Client: What surface does this nanobody cover? Its target is a Por secretion system C-terminal sorting domain-containing protein from Neolewinella agarilytica.

Target sequence: MVNINFTAEASGEAVLSLTDMMGRTISQRSLQVTEGLQTQTVDLSNTASGAYLLRVNVDGRQMVKRIVRQ

Starting nanobody: QVQLVESGGGVVQTGDSLMLSCTVSGHTSGIGANGWFRQTPRKQREFVAAIFVVDDTAIYGNSVKGRFTVSRDNAKNMVYLRMNSLKPEDTAVYFCAVDLDKEWVFEEAEYWDYWGQGTQVTVSS

Modelled complex:
């Protein structure tokens, strides 16, 4: 379980996509967010150790975070 | 303050390779990521690539994935963009940039903190 914080600049839909370093989609989910700080949990319990990329698409923005599973 | 100077631009043929360099100086300890953007006339800057300083993990825009490689030489304070299999569509001014955010890389240019002056790359048919 990994906690993720990001800021939404308006209410709307956020799409969270987790991929491995080969580009394979591990999970993808949508949620409704409100303006302000958002806290979400990403479940890595069924993944191998290593680096993953979390992409968050919200407010017409795309942001990417590197997540390491120990 | 962070200063950025690009070099290595020029005119090449379709299918050629080219390496761009960016010298990063100043207060570099706060950098979270280095990146490359490109811009054609009448368009906003397009995200090309970024590299996380913590472990050199790289991310790429869809139009260049598989053809371009971003890398760093930390000892020299240099960031590189190796461009292979160049196409006329790659013609643009290329900018290196710095993002101080240590957690997130944004693909939108307005979230990046420091910018170089740009170097022209022109790919002939």
């Amino acid at each position: 379980m990994v906690n993720i914080n990001f800021t939404a600049e308006a209410s709307g839909e956020a799409v969270l996509s987790l991929t491995d370093m080969m580009g394979r989609t591990i999970s993808q989910r949508s949620l409704q967010v409100t303006e302000g700080l958002q806290t979400q949990t990403v479940d890595l319990s069924n993944t191998a150790s290593g680096a993953y990329l979390l992409r968050v698409n919200v407010d017409g923005r795309q942001m990417v975070k590197r997540i390491v599973r120990q | 303050q962070v200063q950025l100077v690009e070099s290595g631009g020029g005119v090449v043929q379709t299918g050629d390779s080219l390496m761009l360099s960016c010298t990063v100086s100043g207060h570099t300890s706060g950098i979270g990521a280095n990146g490359w953007f490109r811009q054609t006339p009448r368009k906003q800057r397009e995200f090309v690539a970024a590299i996380f300083v913590v472990d050199d993990t790289a991310i790429y825009g869809n139009s260049v994935k598989g053809r371009f490689t971003v890398s760093r030489d930390n000892a020299k304070n240099m960031v590189y963009l190796r461009m292979n299999s160049l196409k006329p569509e790659d013609t643009a001014v290329y900018f290196c940039a710095v993002d101080l955010d240590k957690e997130w890389v944004f693909e939108e240019a307005e979230y990046w903190d420091y910018w170089g002056q740009g170097t022209q790359v022109t790919v002939s048919s």

Consultant: Mainly the target strand from R61 to R66, with nearby N5, E9, M21, L53 and V56. The binder's CDR3 runs alongside that strand, pairing backbones with Q62 and V64, while CDR2 sits around R66. Numbering is sequential along each chain, not an antibody scheme. Every structure and outcome here is predicted, and none rests on measurement.

Client: Each trial makes replacements in the binder and is compared with the parent, the best design so far. Where does E107D stand?

Consultant: Behind the parent in predicted binding. This CDR3 position keeps its backbone pairing with target Q62, but loses a further hydrogen bond to it, as does binder E108. Aspartate has the same charge, so shorter reach is the likely problem.

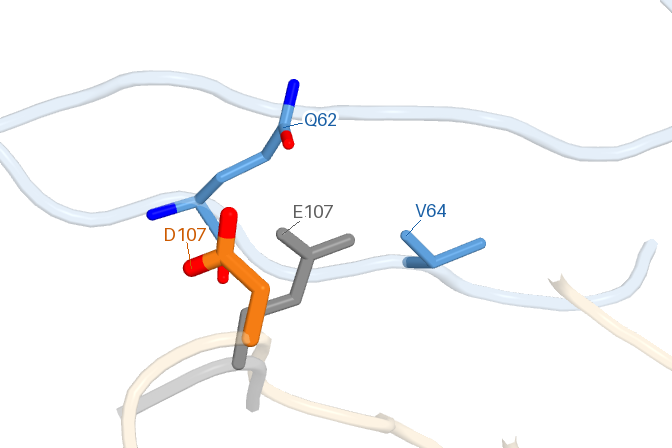
E107D beside target Q62 and V64, with the old side chain gray, the new one orange and target residues blue. Here and below, any dashes link polar atoms that lie close in one sampled model; the text counts only contacts that most of the models share.

Client: Does T57E+W104F+F106N make the binder stick better?

Consultant: No, predicted binding is far worse. In the parent, T57 of CDR2 touches target M21 and R66, while in CDR3, W104 lies against V56 and M63 through K65, and F106 against M63. The variant has no reliable placement. Lost aromatic surface may matter, but the three replacements cannot be separated.

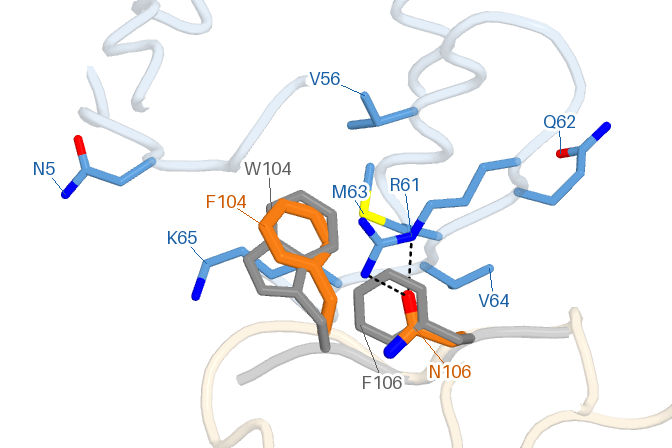
W104F and F106N near target N5, V56 and M63 through K65.

Client: Is F52Y enhancing, neutral or detrimental?

Consultant: Detrimental, by prediction. Binder F52, in CDR2, rests against target K65 and R66. Tyrosine gains a hydrogen bond to the V64 backbone but loses the K65 contact, apparently a poor trade.

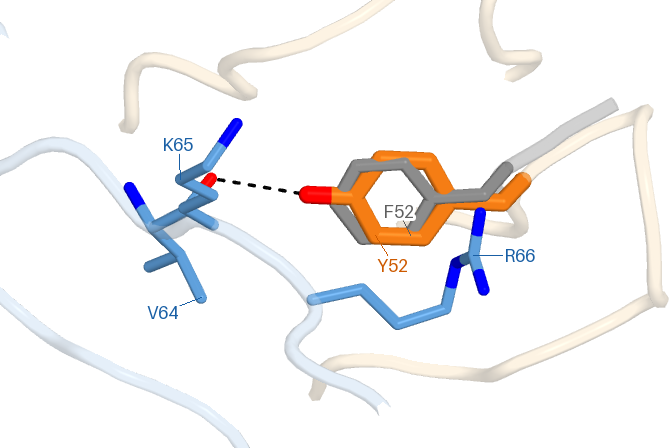
F52Y beside target V64, K65 and R66.

Client: With V54T+W104F+V105L, does the binder become less sticky?

Consultant: Yes, it is predicted to be much less sticky. In the parent, V54 of CDR2 grazes target R66, V105 pairs backbones with V64, and W104 hydrogen-bonds to the N5 backbone. The variant cannot be placed with confidence. Suspicion falls on W104F, common to both such results, since phenylalanine lacks the indole's size and hydrogen-bond donor, but it is not isolated.

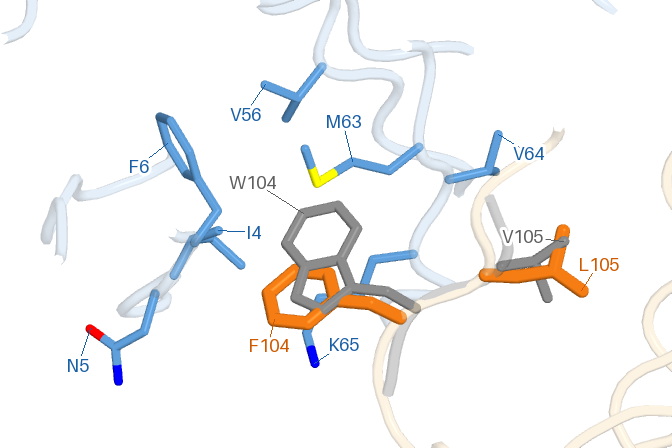
W104F and V105L, laid onto the parent's pose, near target N5, V56 and M63 through K65.

Client: How does D55E+E107N stack up against the parent?

Consultant: Far behind in the modelling. The parent's D55, in CDR2, forms a salt bridge with target R66, and E107 bonds to Q62. Both replacements look mild, yet no trustworthy binding arrangement emerges, so contacts cannot tell us which is responsible.

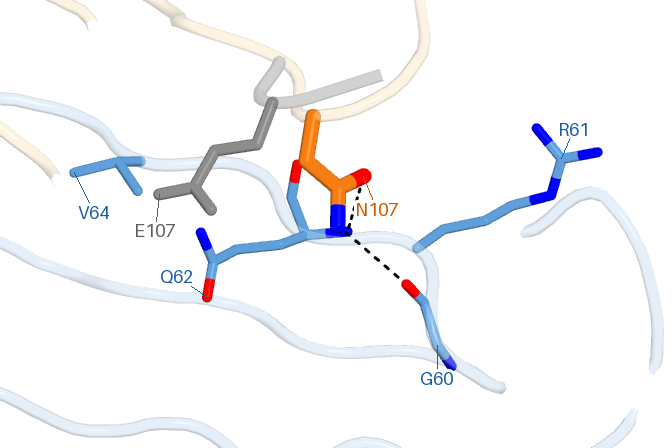
E107N near target R61, Q62 and V64.

Client: Where does F52W stand?

Consultant: Ahead in predicted binding, so it becomes the parent. Tryptophan keeps the contacts with target K65 and R66 and adds L53 and V64. The larger ring seems to cover a greasy patch that phenylalanine leaves open.

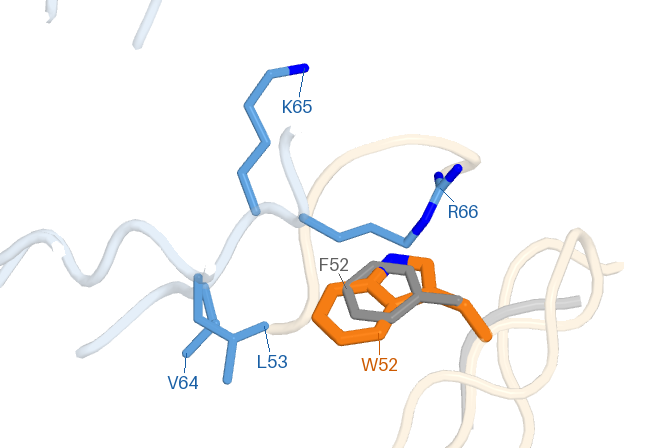
F52W beside target L53, V64, K65 and R66.

Client: Does I59D improve binding?

Consultant: No, it is expected to weaken it. Binder I59, in CDR2, leans on target L53 and V64. Aspartate still touches L53 and gains a salt bridge with target R55, but loses V64. The ion pair probably cannot repay putting a charge against that hydrophobic patch.

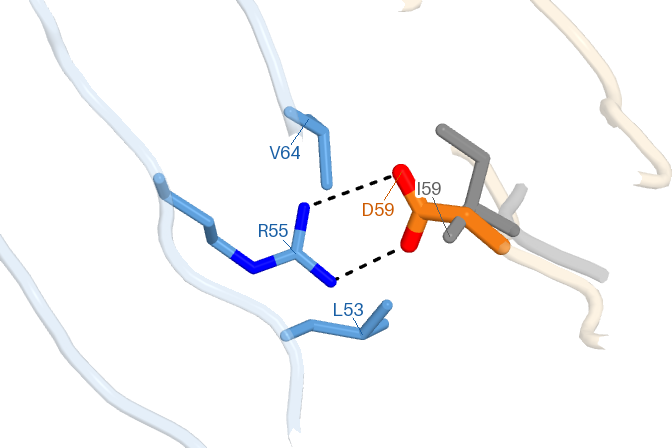
I59D beside target L53, R55 and V64.

Client: How would you classify D55I?

Consultant: As detrimental to predicted affinity. Isoleucine still touches target R66 but cannot form the salt bridge. Binder T57 picks up a hydrogen bond to R66, which appears too little to replace the charge pairing.

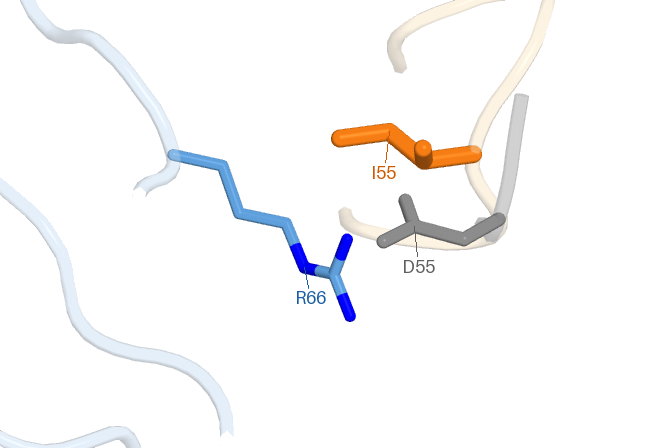
D55I beside target R66.

Client: Does E107L make the binder less sticky?

Consultant: No, it is predicted to be stickier, and it is carried forward. Leucine gives up a hydrogen bond to target Q62 while keeping the backbone pairing and close contact. That bond is therefore dispensable, which puts E107D in a new light: a short, charged group may simply sit poorly where leucine offers a nonpolar surface.

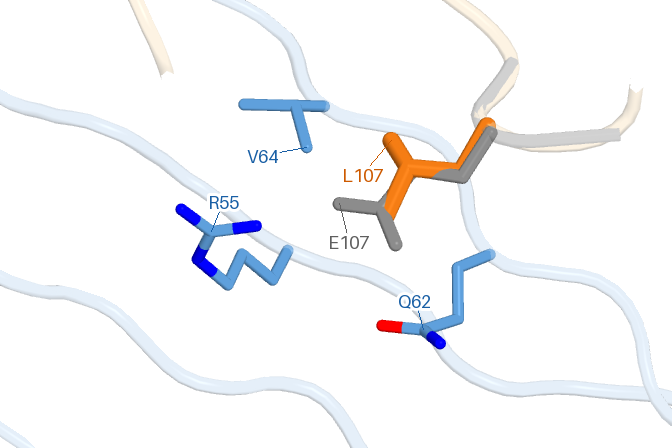
E107L near target R55, Q62 and V64.

Client: How does V54E+F106Y+Y111K compare with the parent?

Consultant: It is computed to be ahead, and all three stay. Binder E54 turns a simple contact with target R66 into a salt bridge. In CDR3, K111 trades tyrosine's hydrogen bond to target E9 and contact with R61 for a salt bridge with E9. Y106 still rests on M63, and W104 now also touches target F6. Matching charges is a plausible explanation, though no single replacement can take the credit.

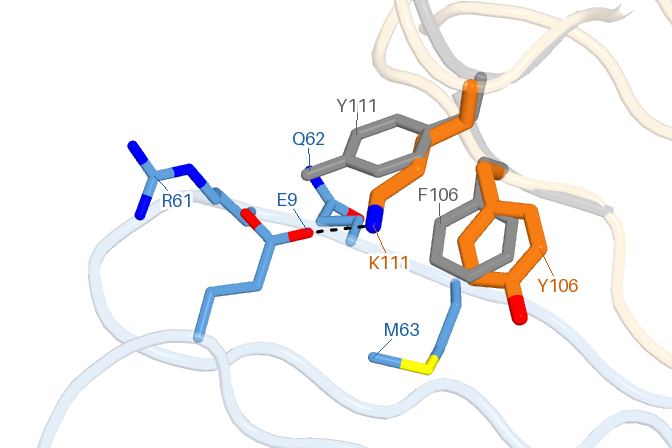
F106Y and Y111K near target E9, R61 and M63.

Client: Where does the reversion W52F stand on this parent?

Consultant: Behind it in predicted binding. Phenylalanine touches only target R66, losing L53, V64 and K65. The larger ring is thus favored in two different backgrounds.

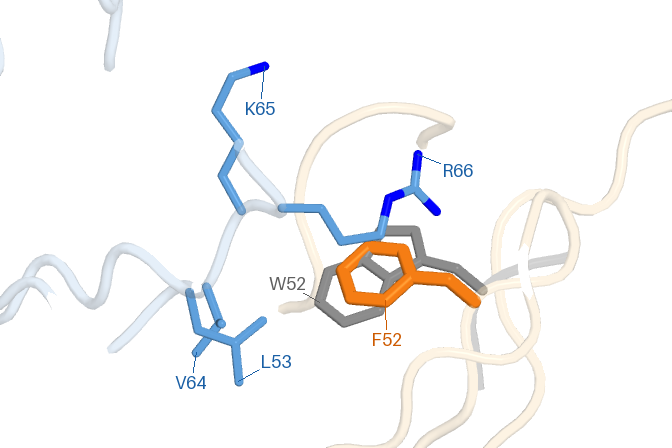
W52F beside target L53, V64, K65 and R66.

Client: Does E103D+Y106W help the binder stick?

Consultant: No, modelled binding is worse. Both CDR3 positions keep their partners, with D103 still salt-bridged to target K65 and W106 against M63. Binder K111 now sits near the like-charged target R61, which may cost something, but the contacts explain little.

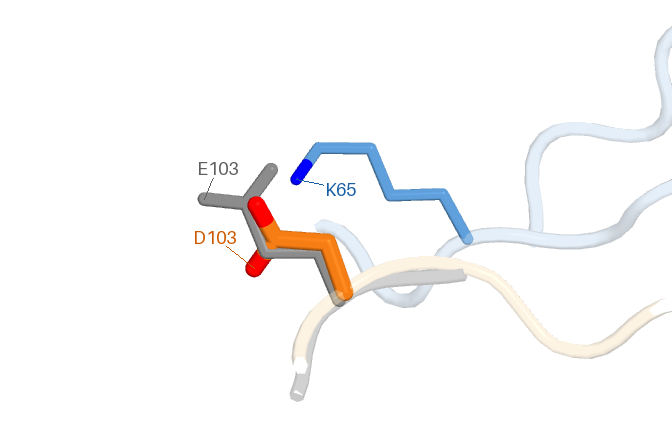
E103D beside target K65.

Client: Is T57N+K111M enhancing, neutral or detrimental?

Consultant: The prediction is detrimental. Binder N57 touches target M21 as well as R66, but M111 gives up the E9 salt bridge and only brushes R61. W104 also loses target F6. The missing charge pair is a reasonable suspect, though the two replacements are not tested apart.

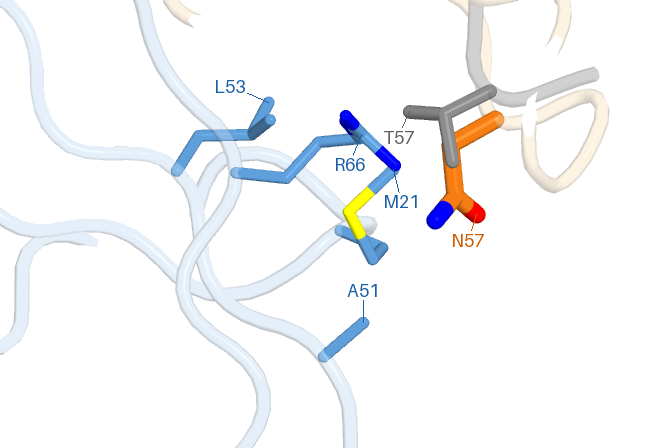
T57N near target M21, L53 and R66.

Client: With W104L, does the binder become less sticky?

Consultant: Yes, far less in the predictions. Tryptophan hydrogen-bonds to the target's N5 backbone and contacts F6, V56, M63, V64 and K65. Leucine reaches only I4 and K65. This single replacement marks W104 as an anchor, probably because the indole both fills the space and donates a hydrogen bond.

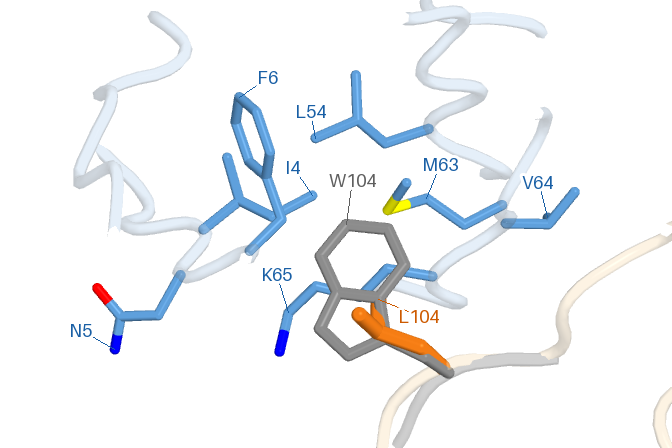
W104L among target I4, N5, F6 and M63 through K65.

Client: How does D99L+E108Y stack up?

Consultant: Ahead in computed binding, and both are kept. In CDR3, E108 lies against target R61 and bonds to the Q62 backbone. Tyrosine instead lies against both residues and hydrogen-bonds to E9, an acid that suits a hydroxyl better than another acid. Binder position 99 has no lasting target contact either way, but could act through loop shape, so the credit remains unassigned.

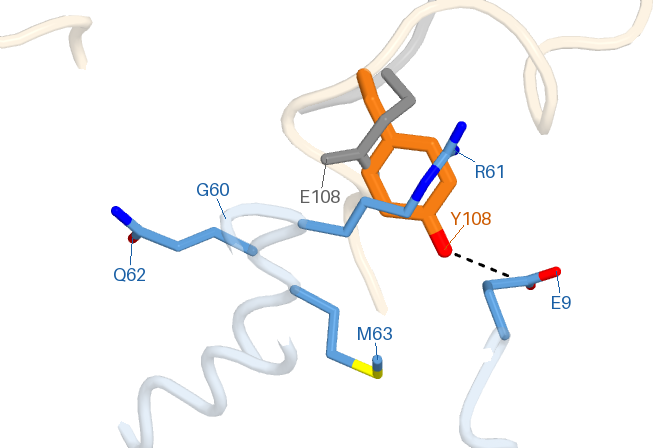
E108Y near target E9, R61 and Q62.

Client: Where does L107V+Y108G+K111Y stand?

Consultant: Far behind the parent in predicted binding. Binder V107 keeps its contacts with target Q62, but G108 loses steady contact altogether, and Y111 swaps the E9 salt bridge for contact with R61. Y106 also reaches R61. Losing both links to E9 along with the ring at 108 probably contributes, and glycine may loosen the loop.

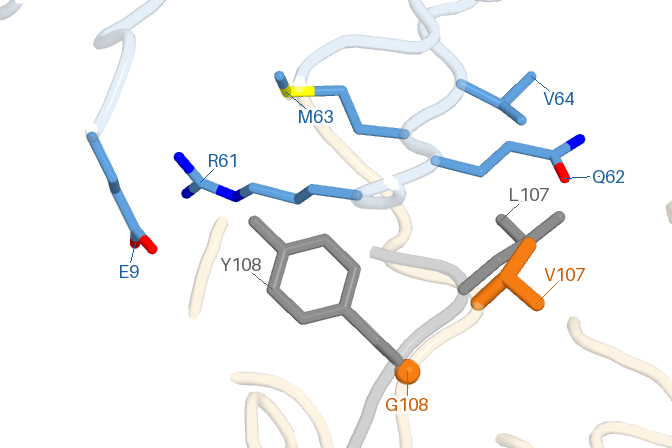
L107V and Y108G near target E9, R61, Q62 and V64.

Client: Which design comes out best overall?

Consultant: The one carrying F52W+V54E+D99L+F106Y+E107L+E108Y+Y111K. It is predicted to bind far better than the starting nanobody, with a confidently modelled interface.

Final sequence: QVQLVESGGGVVQTGDSLMLSCTVSGHTSGIGANGWFRQTPRKQREFVAAIWVEDDTAIYGNSVKGRFTVSRDNAKNMVYLRMNSLKPEDTAVYFCAVLLDKEWVYLYAEKWDYWGQGTQVTVSS

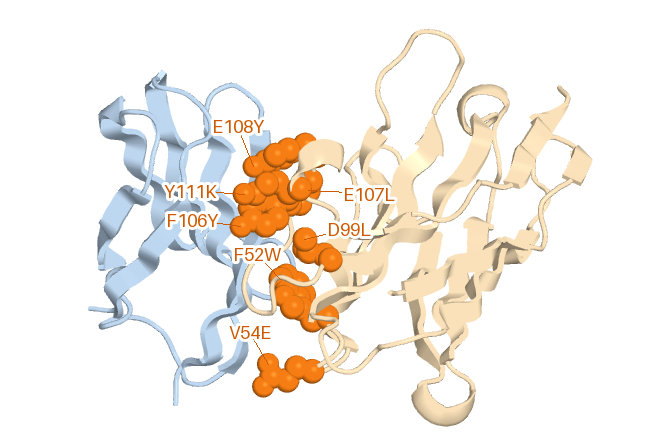
The whole final complex, with the target pale blue, the binder pale orange and side chains that differ from the start as orange spheres.

Client: What does this target want from a binder?

Consultant: The predictions favor a CDR3 that pairs backbones with target V64 and Q62, through binder positions 105 and 107, anchored by W104. Leucine at 107 does better than glutamate, and aspartate does worse. In CDR2, they favor tryptophan at 52 and hydrophobic I59 over target L53 and V64.

Around that core, the favored design matches the target's charges: binder E54 and D55 meet R66, E103 meets K65, and K111 meets E9. Binder Y106 covers target M63, and Y108 lies along R61 and Q62 while bonding to E9. Of these, only D55 is supported by a replacement made alone.

The predictions argue against shrinking binder W104 or W52, removing the charge at 55, or putting an acid at 59. Less directly, they discourage stripping the links to target E9. A new hydrogen bond or salt bridge is not enough in itself, since both F52Y and I59D gain one while losing close contact, and both are predicted to bind worse.